Fitting an antibody Fv to the surface of a Bacteroidales ferredoxin

A surface that mixes hydrophobic side chains with charged and polar groups poses a chemical problem: a binder has to cover the former without leaving the latter stripped of water and short of partners. The site on this ferredoxin from Bacteroidales was such a surface, assembled from helices, strands and loops. All structures and binding changes described here were predicted by a computational model, and none was observed experimentally.

The target sequence was: MFWRKNKYVADIEEDKCVNCGLCVRICPHNALETAVIQGKKMTFINRPENCMGCARCVNICPTGAIKLIDRYC

The starting antibody Fv was: VH: EVQLVESGGGLVQPGGSLRLSCAASGFTIGDSDIHWVRQAPGKGLEWVAYIYPDLGVTSYADSVKGRFTISADTSKNTAYLQMNSLRAEDTAVYYCARLDYGYYDDYEYDYWGQGTLVTVSS VL: DIQMTQSPSSLSASVGDRVTITCRASQSIYEYLAWYQQKPGKAPKLLIYSDGKLASGVPSRFSGSGSGTDFTLTISSLQPEDFATYYCQQVYRQPYTFGQGTKVEIK

The two are predicted to dock like this:
Amino acid sequence: MFWRKNKYVADIEEDKCVNCGLCVRICPHNALETAVIQGKKMTFINRPENCMGCARCVNICPTGAIKLIDRYC
Amino acid sequence: EVQLVESGGGLVQPGGSLRLSCAASGFTIGDSDIHWVRQAPGKGLEWVAYIYPDLGVTSYADSVKGRFTISADTSKNTAYLQMNSLRAEDTAVYYCARLDYGYYDDYEYDYWGQGTLVTVSS
Amino acid sequence: DIQMTQSPSSLSASVGDRVTITCRASQSIYEYLAWYQQKPGKAPKLLIYSDGKLASGVPSRFSGSGSGTDFTLTISSLQPEDFATYYCQQVYRQPYTFGQGTKVEIK
């Protein structure tokens, strides 16, 4: 069981992302996804409502592609 | 009961090497953030390195990059810090710690070992 | 790297005093700051995490506030066991840098 509490949600800077999937694997709330879309790997926040703003994905990202942004802004 | 026990500290000459161990009990290190934090005598805390063993992710402070290597053996539930090319400024008490950086409301996030002293002196 | 600057470096206070320690980050770390207490010869102990939450077993006289770049640890009525060194640590992005510490001494 979890609850929504956070002002912040993860956001991925596409230009810096190498689609390694580490952020997807580390997220305890299944907020992120790597998928192949039109033959290209893409990583994105698929379920922002699941994101608790814990910053684990920010920490694990090898290229610094992930930051926290204001939710709903 | 969660415990972390450091070992392997001692006296070493500049340019020498030591390997520190951090034996964990009461939790599995594979899915934990295991850190090394050091404190020079009379000085503040300095973050050194971390490992997330199940994903093989490591990171190092600039002051130790290229000289120190953090690793883990999940079958022994133990993390290691291999310290090479040691310098006088590496003299410190070295703590291992489980620091999960408590972003969740419901649990405590810090367990520290007792520390092990490394002295680098001619 | 995100630099953490604590103020003051040391202070002297009496039992019962209100004590305020500040920590400033060189860039926004949102609310992702931890405060630790350390007594001589001991490992640090977590006091405050996340957005000002008390760690288990920490007395309510400790409180943390702030977000972005400016953070404050307050001890509302200093007790004899509170004479120690206090550190902030940003826990937003590696490397997880500490402030230089604030020593709280008996007057």

Residues were numbered sequentially along each chain, without an antibody numbering scheme. Each variant was compared with the parent sequence, meaning the best design up to that point.

Heavy-chain Y52L in CDR-H2, combined with light-chain Y96W in CDR-L3, left computed binding about the same. One tyrosine became a smaller aliphatic residue and the other a larger aromatic one. Neither the starting design nor the variant could be placed reliably on the target, so their contacts could not be compared, and the parent sequence was kept.

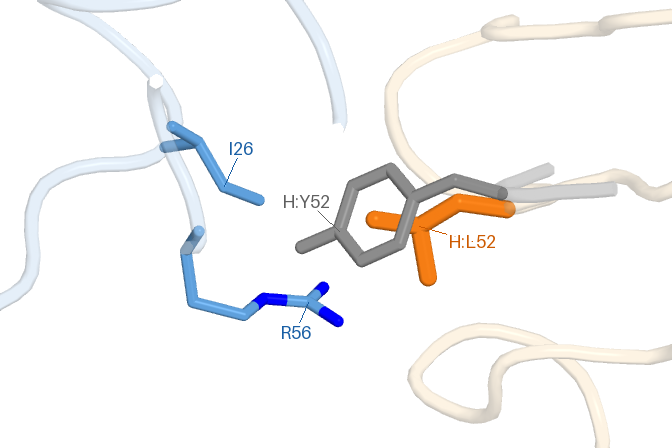
Heavy-chain Y52L is shown with target I26 and R56, with the old side chain in gray, the new one in orange and target residues in blue. These views use one predicted model apiece and draw its polar contacts as dashes; the text goes by what most predictions agree on, which may be fewer bonds.

Heavy-chain Y103L in CDR-H3 was predicted to destabilize the complex. Leucine preserved hydrophobic character but gave up the ring and hydroxyl. With the binding geometry uncertain, no particular contact could be blamed.

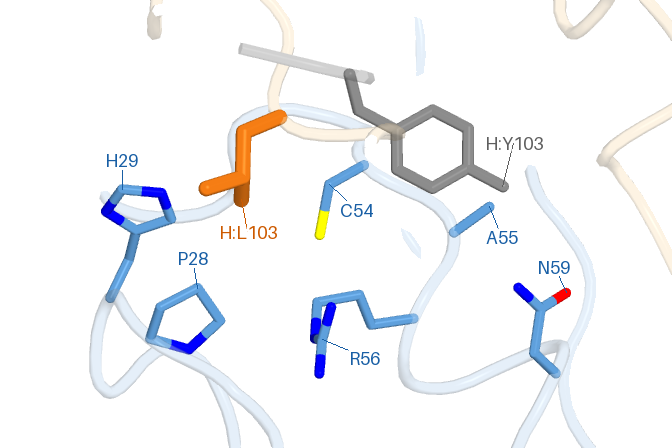
Heavy-chain Y103L is shown with target P28, H29, C54, A55, R56 and N59.

Heavy-chain Y52M together with heavy-chain D100T came out behind in the prediction. A flexible thioether replaced the CDR-H2 ring while CDR-H3 lost a negative charge. The two effects could not be separated, and no dependable contacts emerged.

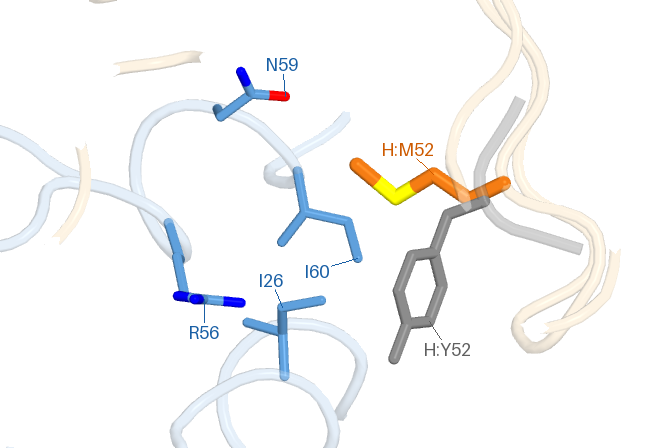
Heavy-chain Y52M is shown with target I26, R56, N59 and I60.

With heavy-chain Y103V, computed binding went down. Both leucine and the smaller, branched valine had fallen short of tyrosine, suggesting that hydrophobicity alone was insufficient here, although the uncertain structures could not show why.

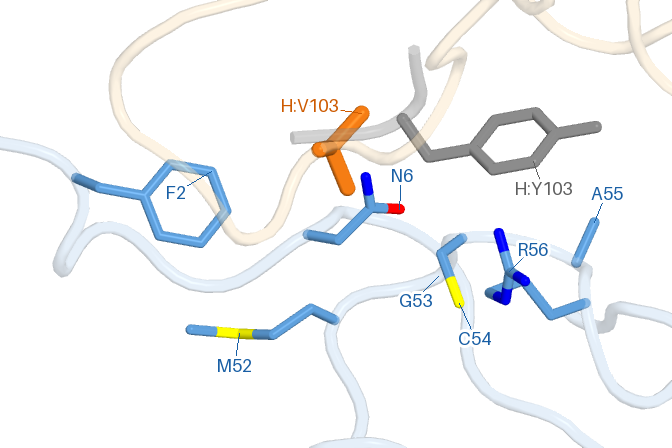
Heavy-chain Y103V is shown with target residues including M52, G53, C54, A55 and R56.

Light-chain Y30D in CDR-L1 made the modelled interface deteriorate. A short carboxylate offers less packing surface than an aromatic ring and is costlier to bury. Either might have mattered, but the antibody's placement remained unresolved.

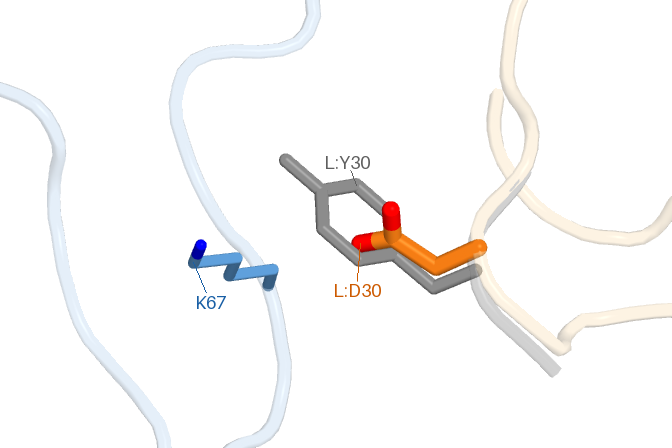
Light-chain Y30D is shown with target K67, with the old binder superimposed on the new pose.

Light-chain Y30R paired with light-chain Y92V was predicted to destabilize the complex. CDR-L1 and CDR-L3 each lost an aromatic ring, and the former gained a positive charge. Neither substitution could be singled out, and there was no reliable geometry to interpret.

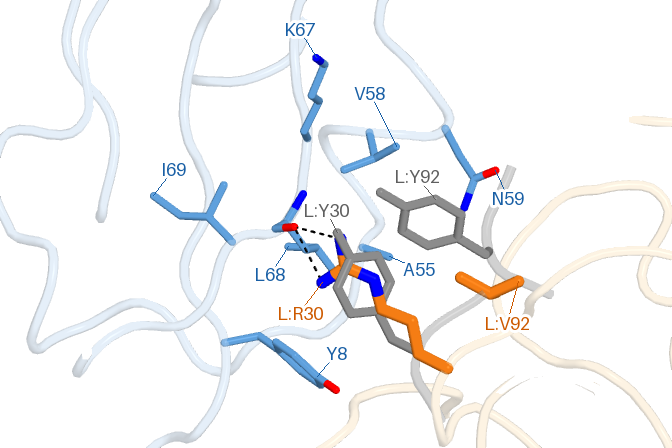
Light-chain Y30R and Y92V are shown with target residues including Y8, V58, N59, K67 and L68.

Light-chain R93V in CDR-L3 lowered computed binding. Valine lacked the reach, charge and side-chain hydrogen-bond donors of arginine, but the model left open which of these mattered.

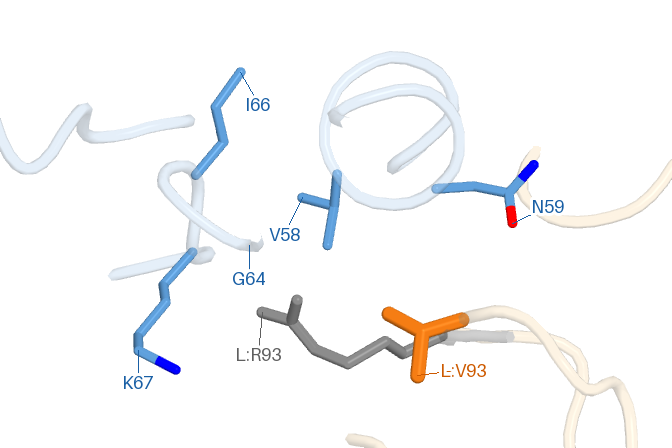
Light-chain R93V is shown with target V58, N59, G64, I66 and K67.

The light-chain Y92S variant fell behind the parent sequence in the prediction. Serine retained a hydroxyl, so the size or reach of the tyrosine ring was probably useful, an inference made without trustworthy contacts.

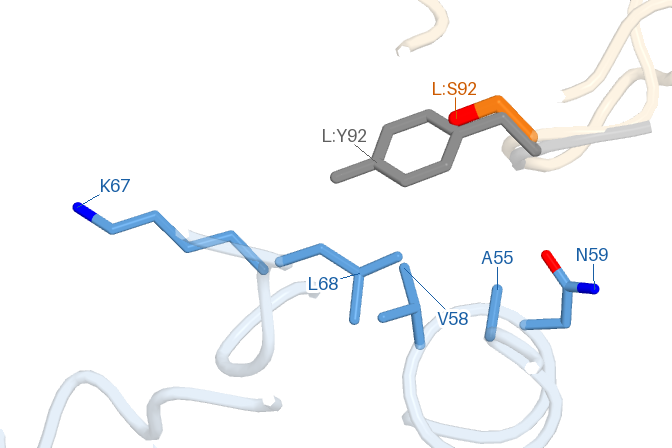
Light-chain Y92S is shown with target A55, V58, N59, K67 and L68.

When heavy-chain L55F was introduced in CDR-H2, the modelled interface deteriorated. Both residues are hydrophobic, which pointed to size or shape, though the complex was too poorly defined to confirm this. The starting design remained the parent sequence.

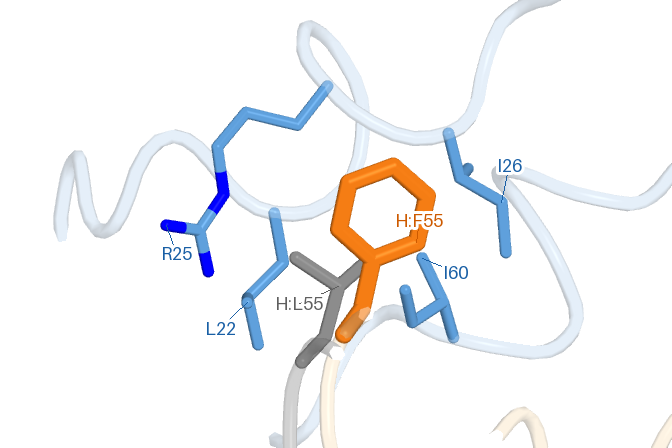
Heavy-chain L55F is shown with target L22, R25, I26 and I60.

Light-chain E31N in CDR-L1 was predicted to stabilize the complex. Whereas the glutamate had no assignable contacts, the asparagine hydrogen-bonded to target N6 and rested against target Y8. A shorter, neutral amide plausibly suited these uncharged neighbors, since it can both donate and accept hydrogen bonds and sheds water more easily than a carboxylate. This variant became the parent sequence.

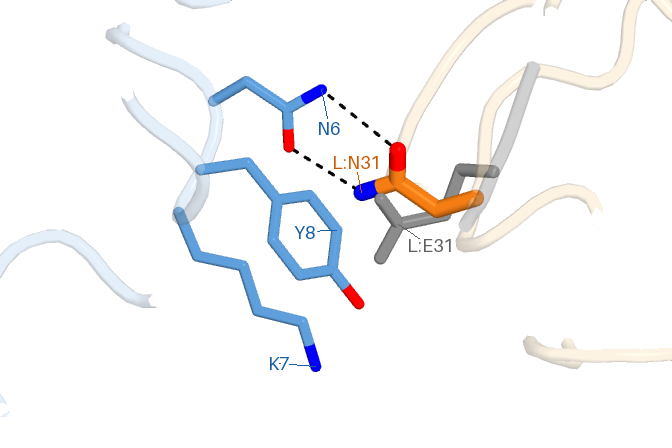
Light-chain E31N is shown with target N6, K7 and Y8.

With light-chain V91T and Y96W, both in CDR-L3, computed binding went up. Neither valine nor threonine at position 91 made a persistent target contact. At position 96, the tyrosine's hydrogen bond to target N59 gave way to packing of the broader tryptophan against the same residue. Y96W had appeared earlier, but with a different partner and parent sequence, so neither substitution could be credited alone. Both were carried forward.

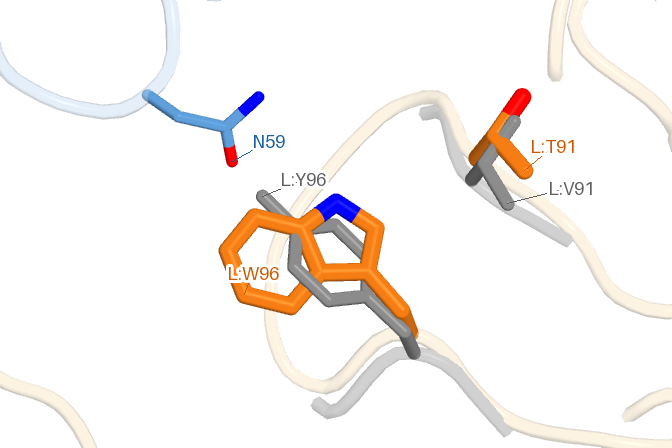
Light-chain V91T and Y96W are shown with target N59.

Light-chain Y32Q in CDR-L1 improved the modelled interface. The tyrosine had lain against target Y8, G53, C54, A55 and L68 and hydrogen-bonded to the G53 backbone. Glutamine kept that bond but packed only against C54 and A55. Elsewhere, heavy-chain V57 met target L22, light-chain Y30 hydrogen-bonded to the target L68 backbone, and the light-chain T91 backbone bonded to target N59, while light-chain K53 lost contact with target R4. The slimmer side chain may have let the surrounding loops settle more favorably. The substitution was retained.

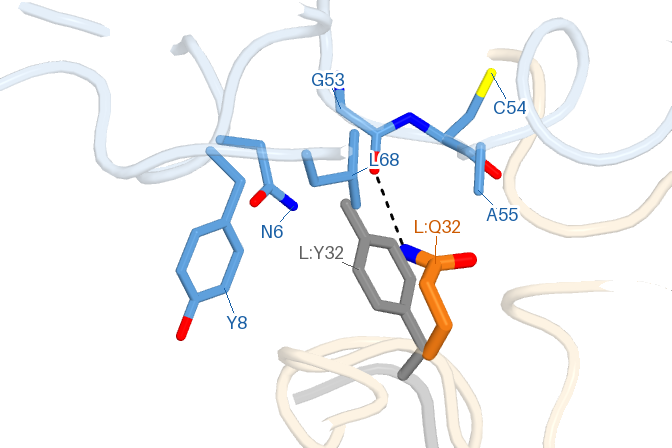
Light-chain Y32Q is shown with target N6, Y8, G53, C54, A55 and L68.

Light-chain Q94F in CDR-L3 came out far ahead in the prediction. The hydrogen bond from this residue's backbone to target N59 persisted, while the glutamine's bond to the N59 backbone was replaced by packing against N59. Heavy-chain Y50 gained contact with target I60 and the light-chain R93 backbone bonded to N59, although light-chain W96 no longer packed there. The rigid ring may have helped seat both chains against this target helix. The variant became the parent sequence.

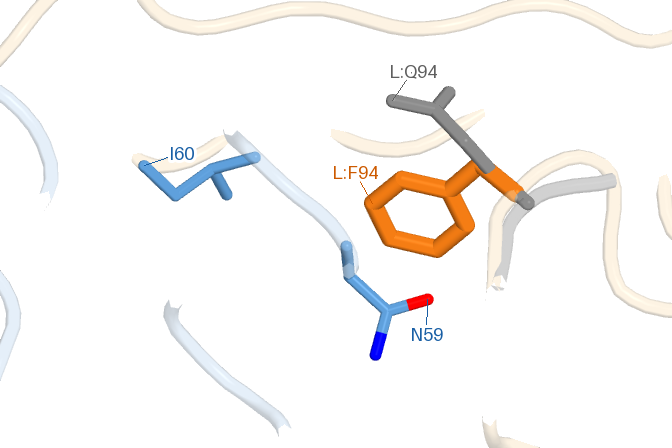
Light-chain Q94F is shown with target N59 and I60.

Heavy-chain D33W in CDR-H1 was predicted to destabilize the complex. The aspartate's salt bridge to target R56 was exchanged for packing against target I26, R56, N59 and I60. Heavy-chain L55 shifted from target I26 to I60, and heavy-chain Y103 gained target P28 but lost both its backbone hydrogen bond to target H29 and its contact with target C54. Heavy-chain D100 formed a new salt bridge to R56, yet this and the added packing apparently did not repay the loss of the original arrangement. The substitution was discarded.

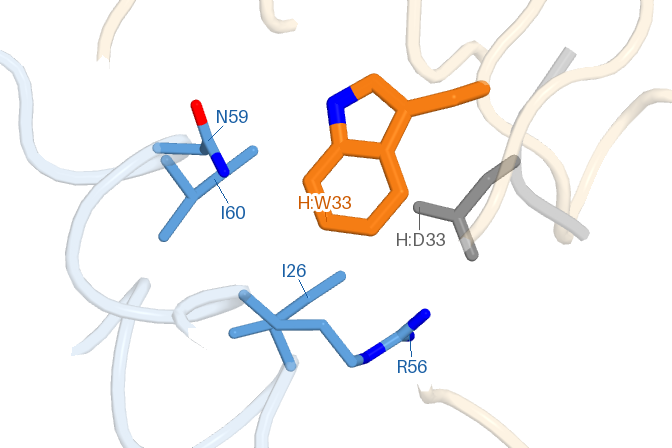
Heavy-chain D33W is shown with target I26, R56, N59 and I60.

With light-chain F94V, computed binding went down sharply. Valine kept both the backbone hydrogen bond and the packing with target N59, but heavy-chain Y50 lost contact with target I60. That contact was present with phenylalanine and absent with glutamine or valine, suggesting that the ring supported the neighboring heavy-chain interface. Phenylalanine was kept.

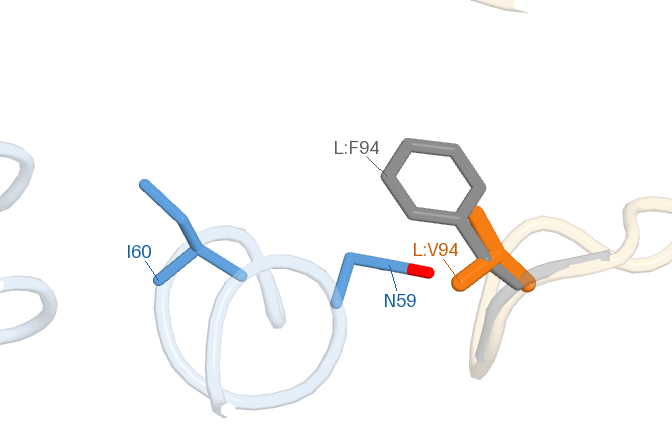
Light-chain F94V is shown with target N59 and I60.

The best design carried light-chain E31N, Y32Q, V91T, Q94F and Y96W. It came out far ahead of the starting design in the prediction, and its interface was modelled with confidence.

Its sequence was: VH: EVQLVESGGGLVQPGGSLRLSCAASGFTIGDSDIHWVRQAPGKGLEWVAYIYPDLGVTSYADSVKGRFTISADTSKNTAYLQMNSLRAEDTAVYYCARLDYGYYDDYEYDYWGQGTLVTVSS VL: DIQMTQSPSSLSASVGDRVTITCRASQSIYNQLAWYQQKPGKAPKLLIYSDGKLASGVPSRFSGSGSGTDFTLTISSLQPEDFATYYCQQTYRFPWTFGQGTKVEIK

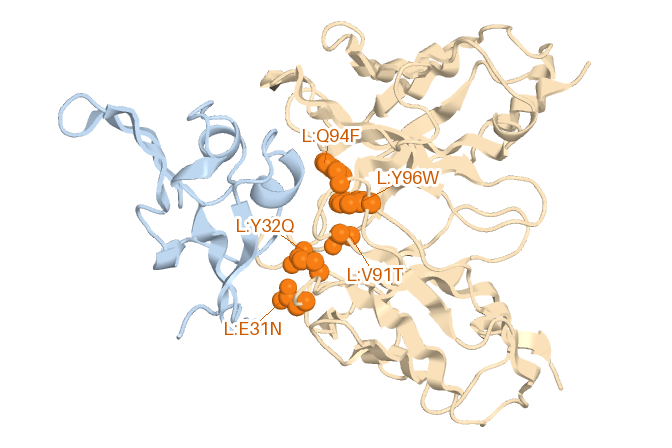
The whole final complex is shown with the target in pale blue, the binder in pale orange and the side chains that differ from the start as orange spheres.

Overall, the predictions favored a binder that surrounded target N59 with CDR-L3, through hydrogen bonds from the backbone of light-chain residues 91 to 94 and from light-chain W96. The strongest side-chain preference was for aromatic phenylalanine at light-chain 94. Long side chains were preferred at light-chain Y92 and R93, which lay against target V58 and bonded to the backbone of target L68 and I66, respectively. In CDR-L1, the model favored tyrosine at light-chain 30, against target Y8 and L68, and neutral amides at 31 and 32, facing target Y8 and G53.

On the heavy chain, the favored design paired acidic D33 with target R56 and covered the hydrophobic target residues L22, I26 and I60 with Y50, Y52, L55 and V57. Aromatic heavy-chain Y103 met target H29, C54 and R56, and heavy-chain Y104 met target P28. The predictions argued against bulky rings at heavy-chain 33 and 55, aliphatic replacements at heavy-chain 103, aspartate at light-chain 30, and small side chains at light-chain 92 to 94. They also cautioned against judging a residue by how much of the target it touched, without checking what happened to its neighbors.